Engineer: The target is a pyridine nucleotide-disulphide oxidoreductase dimerisation domain-containing protein from Alphaproteobacteria, possibly just one domain of it: MRKKKKFNYYNIPTAVFSYPNYAFVGFSEHEAKKKFTQVEVFKSTFTPLKYSMSKIKSKVFIKLIVSGKQQKIRGIHYIGENAAEIIQGFSVAVVNGLTKKQLDRTLGIHPTSAEEIVTLKNKQY

The starting binder is a nanobody: EVQLVESGGGVVQPGGSLRLSCVASRILADSPFIAWYRQTPGNQRDWLATIFDWGVTFYADSVKGRFTVSRDNAKNTVYLQMNSLRPEDTALYYCRDNGEGYWGQGTLVTVSS

Structure prediction before any mutation:
Amino acid sequence: MRKKKKFNYYNIPTAVFSYPNYAFVGFSEHEAKKKFTQVEVFKSTFTPLKYSMSKIKSKVFIKLIVSGKQQKIRGIHYIGENAAEIIQGFSVAVVNGLTKKQLDRTLGIHPTSAEEIVTLKNKQY
Amino acid sequence: EVQLVESGGGVVQPGGSLRLSCVASRILADSPFIAWYRQTPGNQRDWLATIFDWGVTFYADSVKGRFTVSRDNAKNTVYLQMNSLRPEDTALYYCRDNGEGYWGQGTLVTVSS
Repeated sequence: MRKKKKFNYYNIPTAVFSYPNYAFVGFSEHEAKKKFTQVEVFKSTFTPLKYSMSKIKSKVFIKLIVSGKQQKIRGIHYIGENAAEIIQGFSVAVVNGLTKKQLDRTLGIHPTSAEEIVTLKNKQY
Repeated sequence: EVQLVESGGGVVQPGGSLRLSCVASRILADSPFIAWYRQTPGNQRDWLATIFDWGVTFYADSVKGRFTVSRDNAKNTVYLQMNSLRPEDTALYYCRDNGEGYWGQGTLVTVSS
């Protein structure tokens, strides 16, 4: 059973091969706030572990957008190395309507940059 | 379809400043990022700077410290403040919305004595 509505455009995982690398699936923060109630945004900025002891200033930025009382995932945005591959994997969560509680039950693969998506704790209203 | 209009180009002396504007045809806040590029004849477009909707910015090494990107979602506008301009900054400047392959006409910056 395939959905053929406009909603598929928001669920299309997208990579922008720009500098920096960027990928996302779902809504932007602003789009989500227009469409949904009780929108919460979780953000993290970090240096990948492989660069923590070096002069390389490569950083990762992650934004997770949820809505409603159940915190249904509405968007995931990733800036950093491997963004496209990471978002391709996590797009399944968005397309299938996972909640943050379900996402957070997922054990991260340590050490990876992508594990931060399942360990996000800081919220910005 | 988002259309972007660049403006603010002109002729300026070396060491001078210009502020470029990029006005979106739709609500800018629905665009997760906007990037600035420049192009000289016969060359591919070079990336300069990117600003994301949560305020994070990135710069090419060639312009870091001289150029500043900012966005004003209420005015549907992204700015590129260019300081300490050099003759090699002479180019056609473009802004681009994320995920779309659309290019506008650009705005010309000429840095000469």

How does it sit?

Analyst: Numbering runs sequentially along each chain, not by an antibody scheme. In CDR2, Phe52, Trp54, Val56 and Phe58 cover a largely hydrophobic patch formed by target Pro20, Tyr22, Phe61 and Ile79, while Asp53 makes a salt bridge with target Lys63. Binder Trp47 and Thr50 hydrogen-bond to the backbone of target Tyr19. CDR1 reaches target Val16 and Tyr22 and the helical His30 and Lys34. All structures and outcomes here come from computational prediction, not from an assay.

Engineer: The first trial puts tyrosine in place of Phe52, which touches target Pro20, Tyr22 and Ile79, and leucine in place of Val56, which touches target Phe61. What happens?

Analyst: The variant is predicted to bind more weakly than the start, which remains the running best. No reliable pose emerges, so crowding of the patch is only a guess.

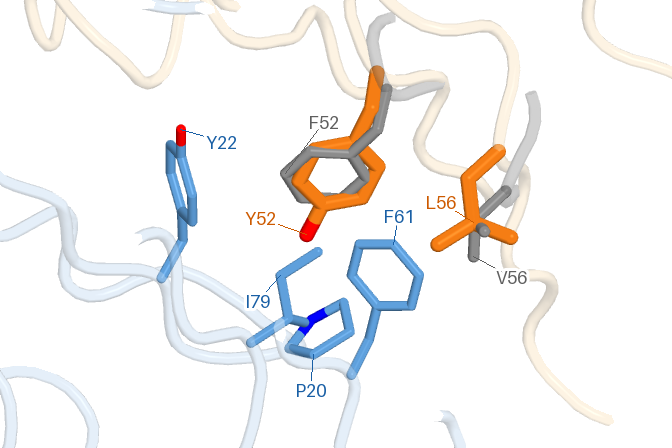
Tyrosine in place of Phe52 and leucine in place of Val56, with old side chains gray, new ones orange, and target Pro20, Tyr22, Phe61 and Ile79 blue. In every panel, a dashed line is a polar contact in that particular model; the discussion ignores those that don't recur across predictions.

Engineer: What about valine in place of Pro32, which lies against target Tyr22, and proline in place of Val56, against target Phe61?

Analyst: That pair is predicted to stabilize the complex, and both changes carry forward. Val32 keeps target Tyr22, and Pro56 meets target Ile79 as well as Phe61. The broader packing may outweigh the loss of the hydrogen bonds to target Tyr19.

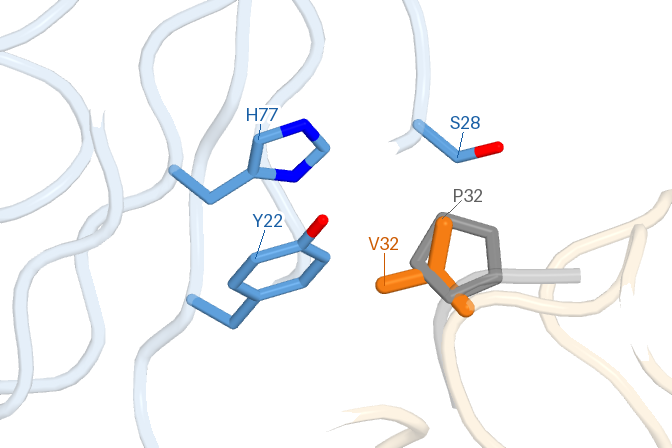
Valine in place of Pro32, near target Tyr22, Ser28 and His77.

Engineer: Next come asparagine in place of Ile27, histidine in place of Val32, asparagine in place of Phe52 and glutamate in place of Asp53. Ile27 grazes target His30, Val32 and Phe52 share target Tyr22, and Asp53 pairs with target Lys63.

Analyst: This is a far poorer predicted binder than the running best, and it cannot be placed with confidence. Polar side chains may be ill suited to a surface that nonpolar ones were covering.

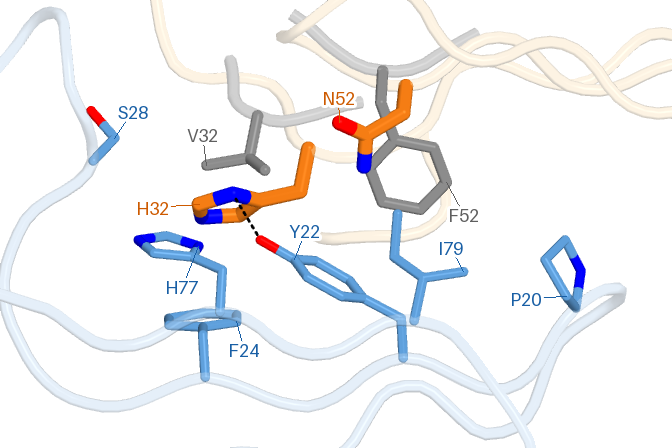
Histidine in place of Val32 and asparagine in place of Phe52, near target Pro20, Tyr22 and Ile79.

Engineer: Then lysine in place of Asp30, alanine in place of Thr50, asparagine in place of Pro56 and proline in place of Tyr59? Asp30 pairs with target Lys34 but lies near target Glu31, and Pro56 covers target Phe61 and Ile79. Thr50 and Tyr59 skim target Pro20 and Tyr19, respectively.

Analyst: It underperforms badly in silico. Without a dependable pose the cause is unclear, though a lost salt bridge or a backbone distorted by proline could contribute.

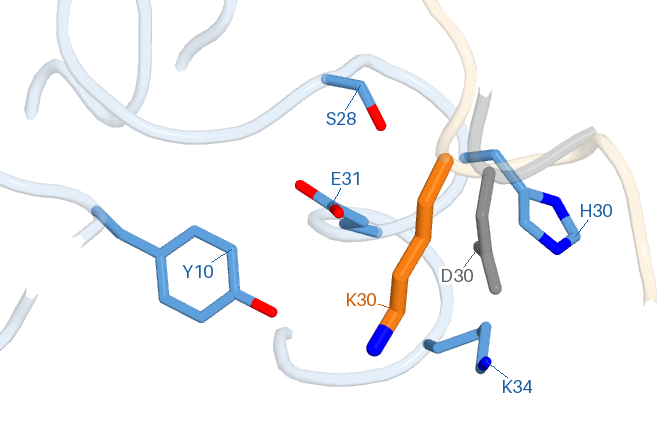
Lysine in place of Asp30, overlaid on the earlier pose, near target His30, Glu31 and Lys34.

Engineer: Another trial has leucine in place of Ala29, phenylalanine in place of Trp54, methionine in place of Pro56 and leucine in place of Phe58. Ala29 touches target His30, Trp54 spans target Lys43, Lys63, His77 and Ile79, and the other two share target Phe61 and Ile79.

Analyst: Binding is predicted to be much worse, and the pose is uncertain. The new residues are all hydrophobic, which suggests that shape matters too.

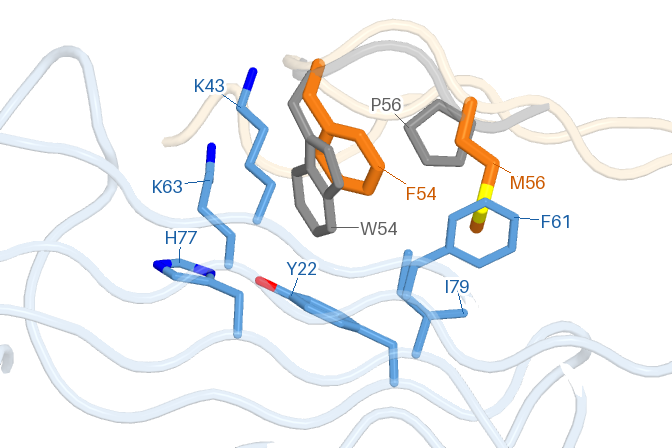
Phenylalanine in place of Trp54 and methionine in place of Pro56, overlaid on the earlier pose, near target Phe61, Lys63 and Ile79.

Engineer: How about tryptophan in place of Asp30, alanine in place of Phe33, tyrosine in place of Gly99 and arginine in place of Glu100? Asp30 sits by target Glu31 and Lys34, Phe33 covers target Val16 and Tyr22, and the two CDR3 residues have no lasting contact.

Analyst: This design is predicted to bind more tightly and becomes the running best. The pose shifts. Tyr99 lies against target Phe24, Ser28, Glu31 and His77, hydrogen-bonding to that glutamate and the serine's backbone. Arg100 forms a salt bridge with target Glu31, Trp30 rests on target His30, and Ala33 only brushes target Tyr22. The hydrogen bonds to target Tyr19 return and Asn98 reaches target Val16, although binder Ala29 and Val32 lose their packing. Engaging CDR3 and removing negative charge near target Glu31 probably help, but no single change can take the credit.

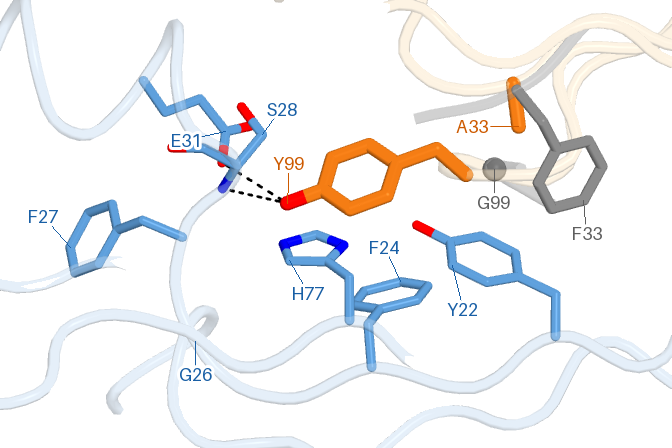
Tyrosine in place of Gly99 and alanine in place of Phe33, with the old binder overlaid on the new pose, near target Tyr22, Phe24, Ser28 and Glu31.

Engineer: Now take lysine in place of Ala33, which brushes target Tyr22, and leucine in place of Phe58, which covers target Pro20, Phe61 and Ile79.

Analyst: These are predicted to destabilize the complex severely. No trustworthy pose shows why, but a charge beside the hydrophobic patch and a smaller side chain on it could both hurt.

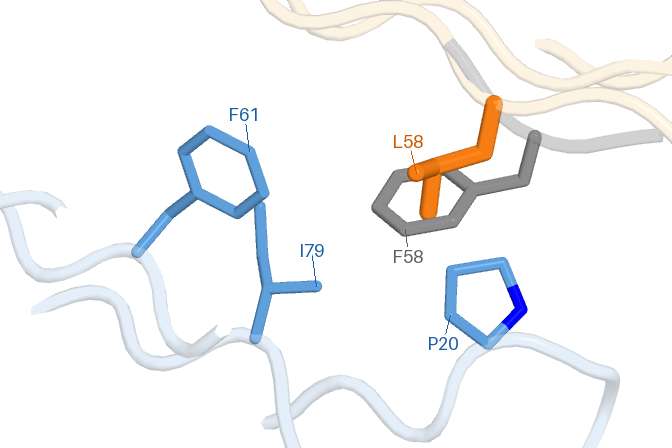
Leucine in place of Phe58, near target Pro20, Phe61 and Ile79.

Engineer: And alanine in place of Pro56 with lysine in place of Phe58? Both old residues contact target Phe61 and Ile79.

Analyst: That variant is predicted to bind far more weakly, with no settled placement. Lysine would plausibly pay a penalty for shedding water against such a nonpolar surface.

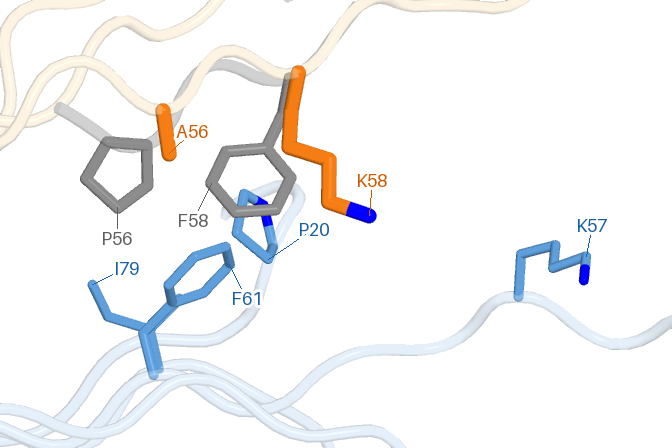
Lysine in place of Phe58 and alanine in place of Pro56, near target Pro20, Phe61 and Ile79.

Engineer: What follows from proline in place of Ala33, at the edge of target Tyr22, and leucine in place of Phe52, on target Pro20, Tyr22 and Ile79?

Analyst: A much poorer predicted binder. Pro33 packs against target Tyr22, but Leu52 trades target Pro20 and Tyr22 for Phe61. Trp54 loses target His77 and Ile79, and Trp30 leaves target His30 as CDR1 contacts rearrange. The ring of Phe52 may help seat its neighbours.

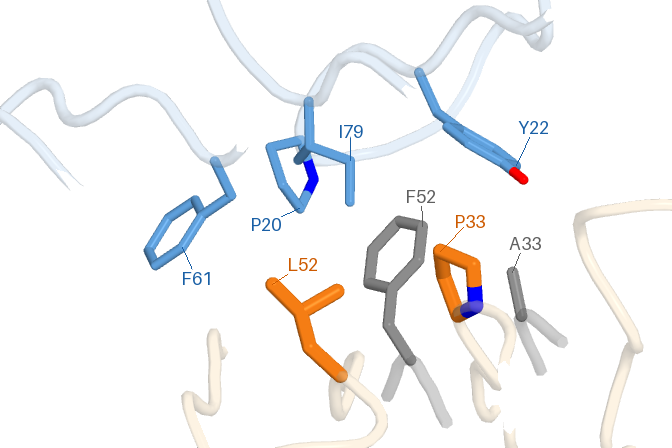
Leucine in place of Phe52 and proline in place of Ala33, near target Pro20, Tyr22 and Ile79.

Engineer: Suppose leucine in place of Phe52 comes with histidine in place of Asn98, which touches target Val16.

Analyst: This also underperforms heavily in silico. His98 adds target Tyr22, but Leu52 and Trp54 lose the same contacts as before, and Asp53 approaches the like-charged target Glu29. The CDR3 gain apparently cannot offset the disturbance in CDR2.

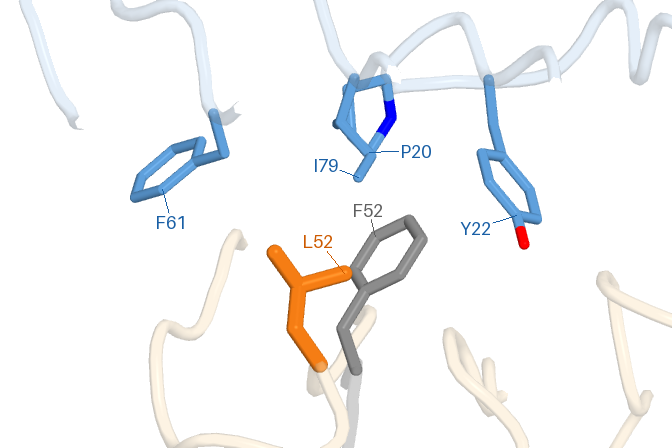
Leucine in place of Phe52, near target Pro20, Tyr22, Phe61 and Ile79.

Engineer: And leucine in place of Phe52 with alanine in place of Pro56, its neighbour on target Ile79?

Analyst: Predicted binding is again far weaker. Leu52 keeps only target Ile79, and Ala56 only target Phe61. Leucine is never tested alone, but similar results with different partners suggest it fills position 52 poorly.

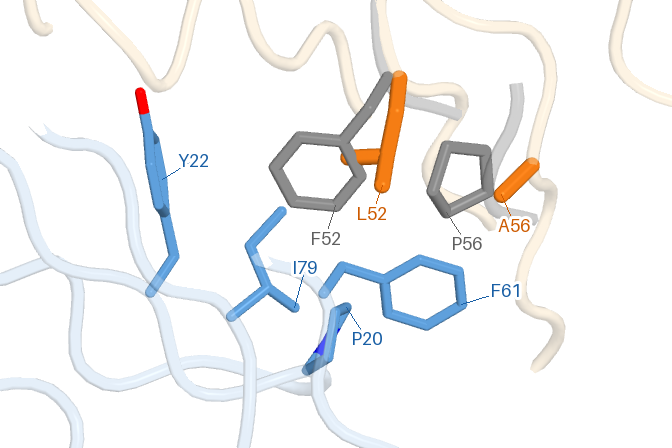
Leucine in place of Phe52 and alanine in place of Pro56, near target Phe61 and Ile79.

Engineer: Next are phenylalanine in place of Leu28 and leucine in place of Ser31. Neither old residue contacts the target consistently.

Analyst: The pair outperforms the running best in silico, and both are kept. Phe28 just grazes target Lys34 and Leu31 has no steady partner, so contacts do not explain the gain. An effect on the shape of CDR1 is possible.

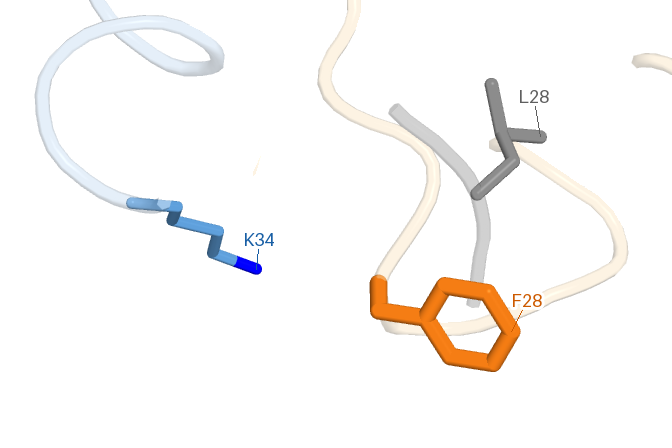
Phenylalanine in place of Leu28, with the old binder overlaid on the new pose, near target Lys34.

Engineer: What of arginine in place of Trp30, on target His30, and isoleucine in place of Phe58, on target Pro20, Phe61 and Ile79?

Analyst: Together they are predicted to destabilize the complex greatly. In a shifted pose, Arg30 meets target Phe24, hydrogen-bonds to the backbone of target Gly26 and pairs with target Glu31. However, Ile58 misses target Ile79, and Asp53 loses its salt bridge. The new contacts seem not to repay those losses.

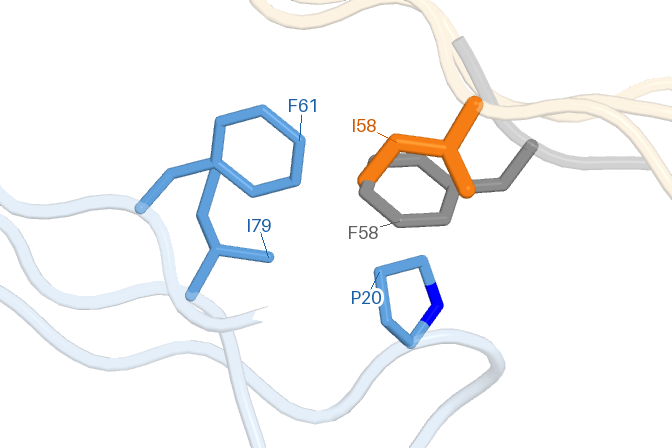
Isoleucine in place of Phe58, near target Pro20, Phe61 and Ile79.

Engineer: Consider threonine in place of Val32, leucine in place of Phe52, tyrosine in place of Phe58 and lysine in place of Arg100. Val32 skims target Tyr22 and Ser28, both phenylalanines cover the hydrophobic patch, and Arg100 pairs with target Glu31.

Analyst: This one is predicted to bind much worse. Thr32, Tyr58 and Lys100 keep their predecessors' partners. Leu52 again leaves target Pro20 and Tyr22, while Trp54 and Pro56 lose target Ile79, making the leucine the likeliest suspect.

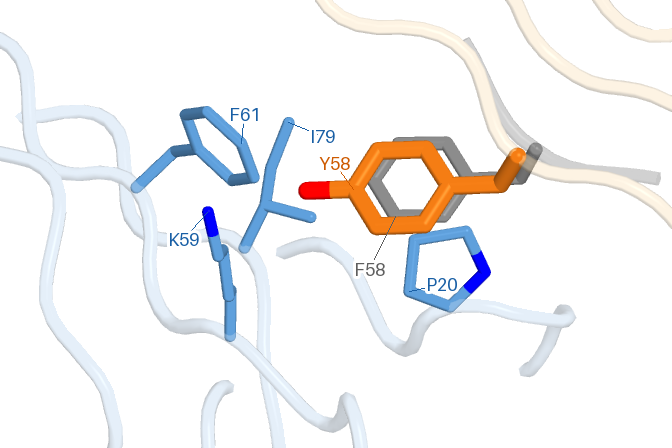
Tyrosine in place of Phe58, near target Pro20, Lys59, Phe61 and Ile79.

Engineer: How does isoleucine in place of Val32 fare with asparagine in place of Asp53? The valine skims target Tyr22 and Ser28, and the aspartate pairs with target Lys63.

Analyst: The result is a far poorer predicted binder with no reliable pose. Asparagine has about the size of aspartate without its charge, so losing the salt bridge is a plausible cause.

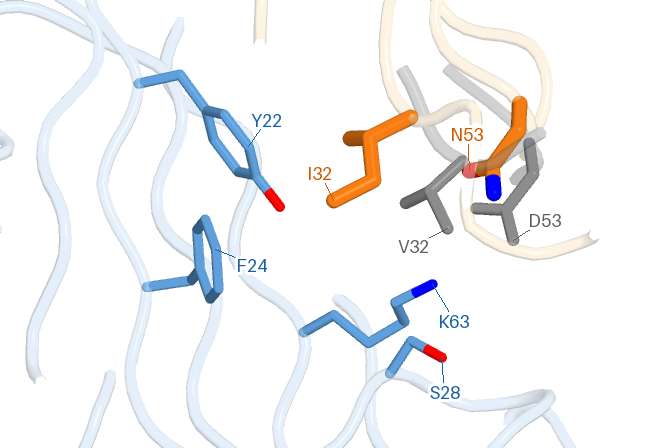
Isoleucine in place of Val32 and asparagine in place of Asp53, near target Tyr22, Ser28 and Lys63.

Engineer: Now valine in place of Thr50, tyrosine in place of Pro56, valine in place of Phe58 and tryptophan in place of Asn98. Thr50 contacts target Tyr19 and Pro20, Pro56 and Phe58 share target Phe61 and Ile79, and Asn98 touches target Val16.

Analyst: It underperforms in silico. Trp98 spreads over target Val16, Ser18, Pro20 and Tyr22, but Val50 lacks threonine's hydroxyl, the hydrogen bonds to target Tyr19 disappear, and neither Tyr56 nor Val58 reaches target Phe61. The tryptophan may compensate only in part.

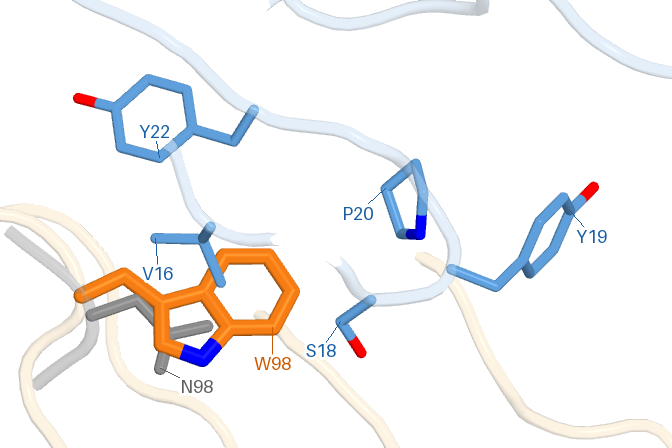
Tryptophan in place of Asn98, near target Val16, Ser18, Pro20 and Tyr22.

Engineer: What about aspartate in place of Trp30 and glycine in place of Tyr99, both starting residues? Trp30 rests on target His30, and Tyr99 contacts target Phe24, Gly26, Ser28, Glu31 and His77.

Analyst: The reversion is predicted to bind more weakly. Asp30 touches target His30 and hydrogen-bonds to target Ser28, but brings its charge close to target Glu31. Gly99 makes only glancing contacts. Repulsion and the loss of tyrosine's packing and hydrogen bonds could both matter.

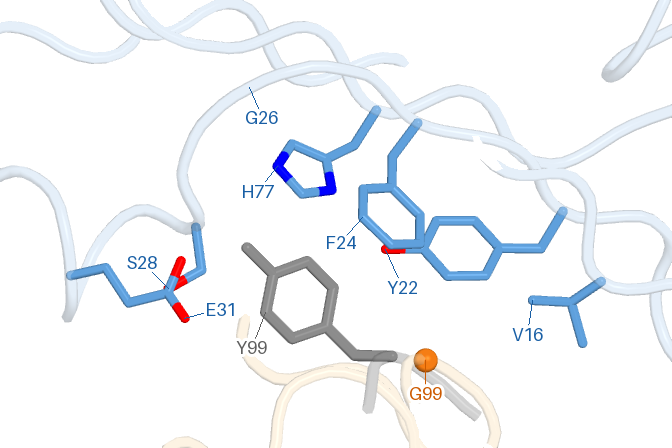
Glycine in place of Tyr99, near target Phe24, Gly26, Ser28, Glu31 and His77.

Engineer: And leucine in place of Phe58, on target Pro20, Phe61 and Ile79, with isoleucine in place of Arg100, paired with target Glu31?

Analyst: Much worse binding is predicted. The pose shifts, Leu58 retains only target Pro20, and Ile100 finds no lasting partner. The pair probably weakens the hydrophobic and charged parts of the interface at once.

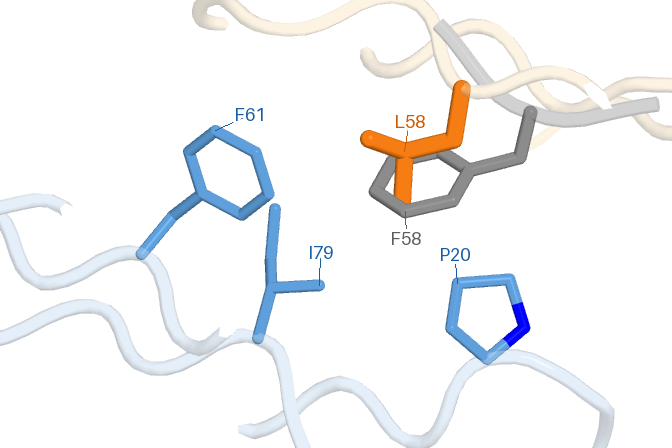
Leucine in place of Phe58, beside target Pro20, Phe61 and Ile79.

Engineer: Which design is best overall?

Analyst: The one from the twelfth trial, which has accumulated Phe28, Trp30, Leu31, Val32, Ala33, Pro56, Tyr99 and Arg100. It is predicted to bind far better than the start, with a confidently modelled interface: EVQLVESGGGVVQPGGSLRLSCVASRIFAWLVAIAWYRQTPGNQRDWLATIFDWGPTFYADSVKGRFTVSRDNAKNTVYLQMNSLRPEDTALYYCRDNYRGYWGQGTLVTVSS

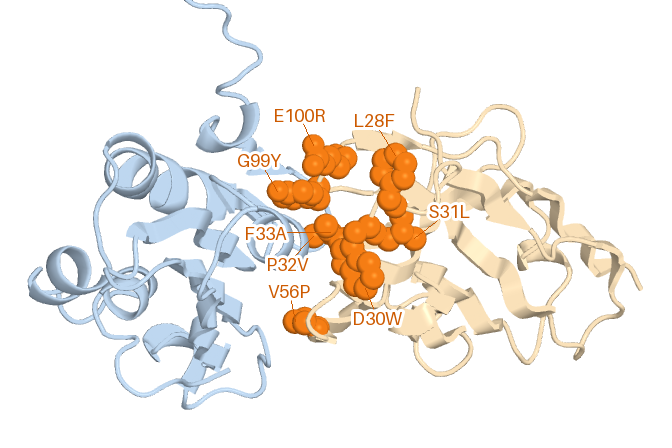
The final complex, with the target pale blue, the binder pale orange and side chains that differ from the start as orange spheres.

Engineer: So what does this target want from a binder?

Analyst: Every trial combines changes, so preferences at single positions are inferences. The predictions favor aromatic Phe52, Trp54 and Phe58, with compact Pro56, over and beside the patch of target Pro20, Tyr22, Phe61 and Ile79. Around it, they favor an acidic Asp53 facing target Lys63, and Trp47 and Thr50 hydrogen-bonding to the backbone of target Tyr19. Toward the helix, they favor Trp30 on target His30, a Tyr99 that both packs and hydrogen-bonds, and a positive Arg100 opposite target Glu31. They disfavor smaller or polar replacements at binder positions 52 and 58, negative charge near target Glu31, and new contacts gained at the expense of CDR2 packing.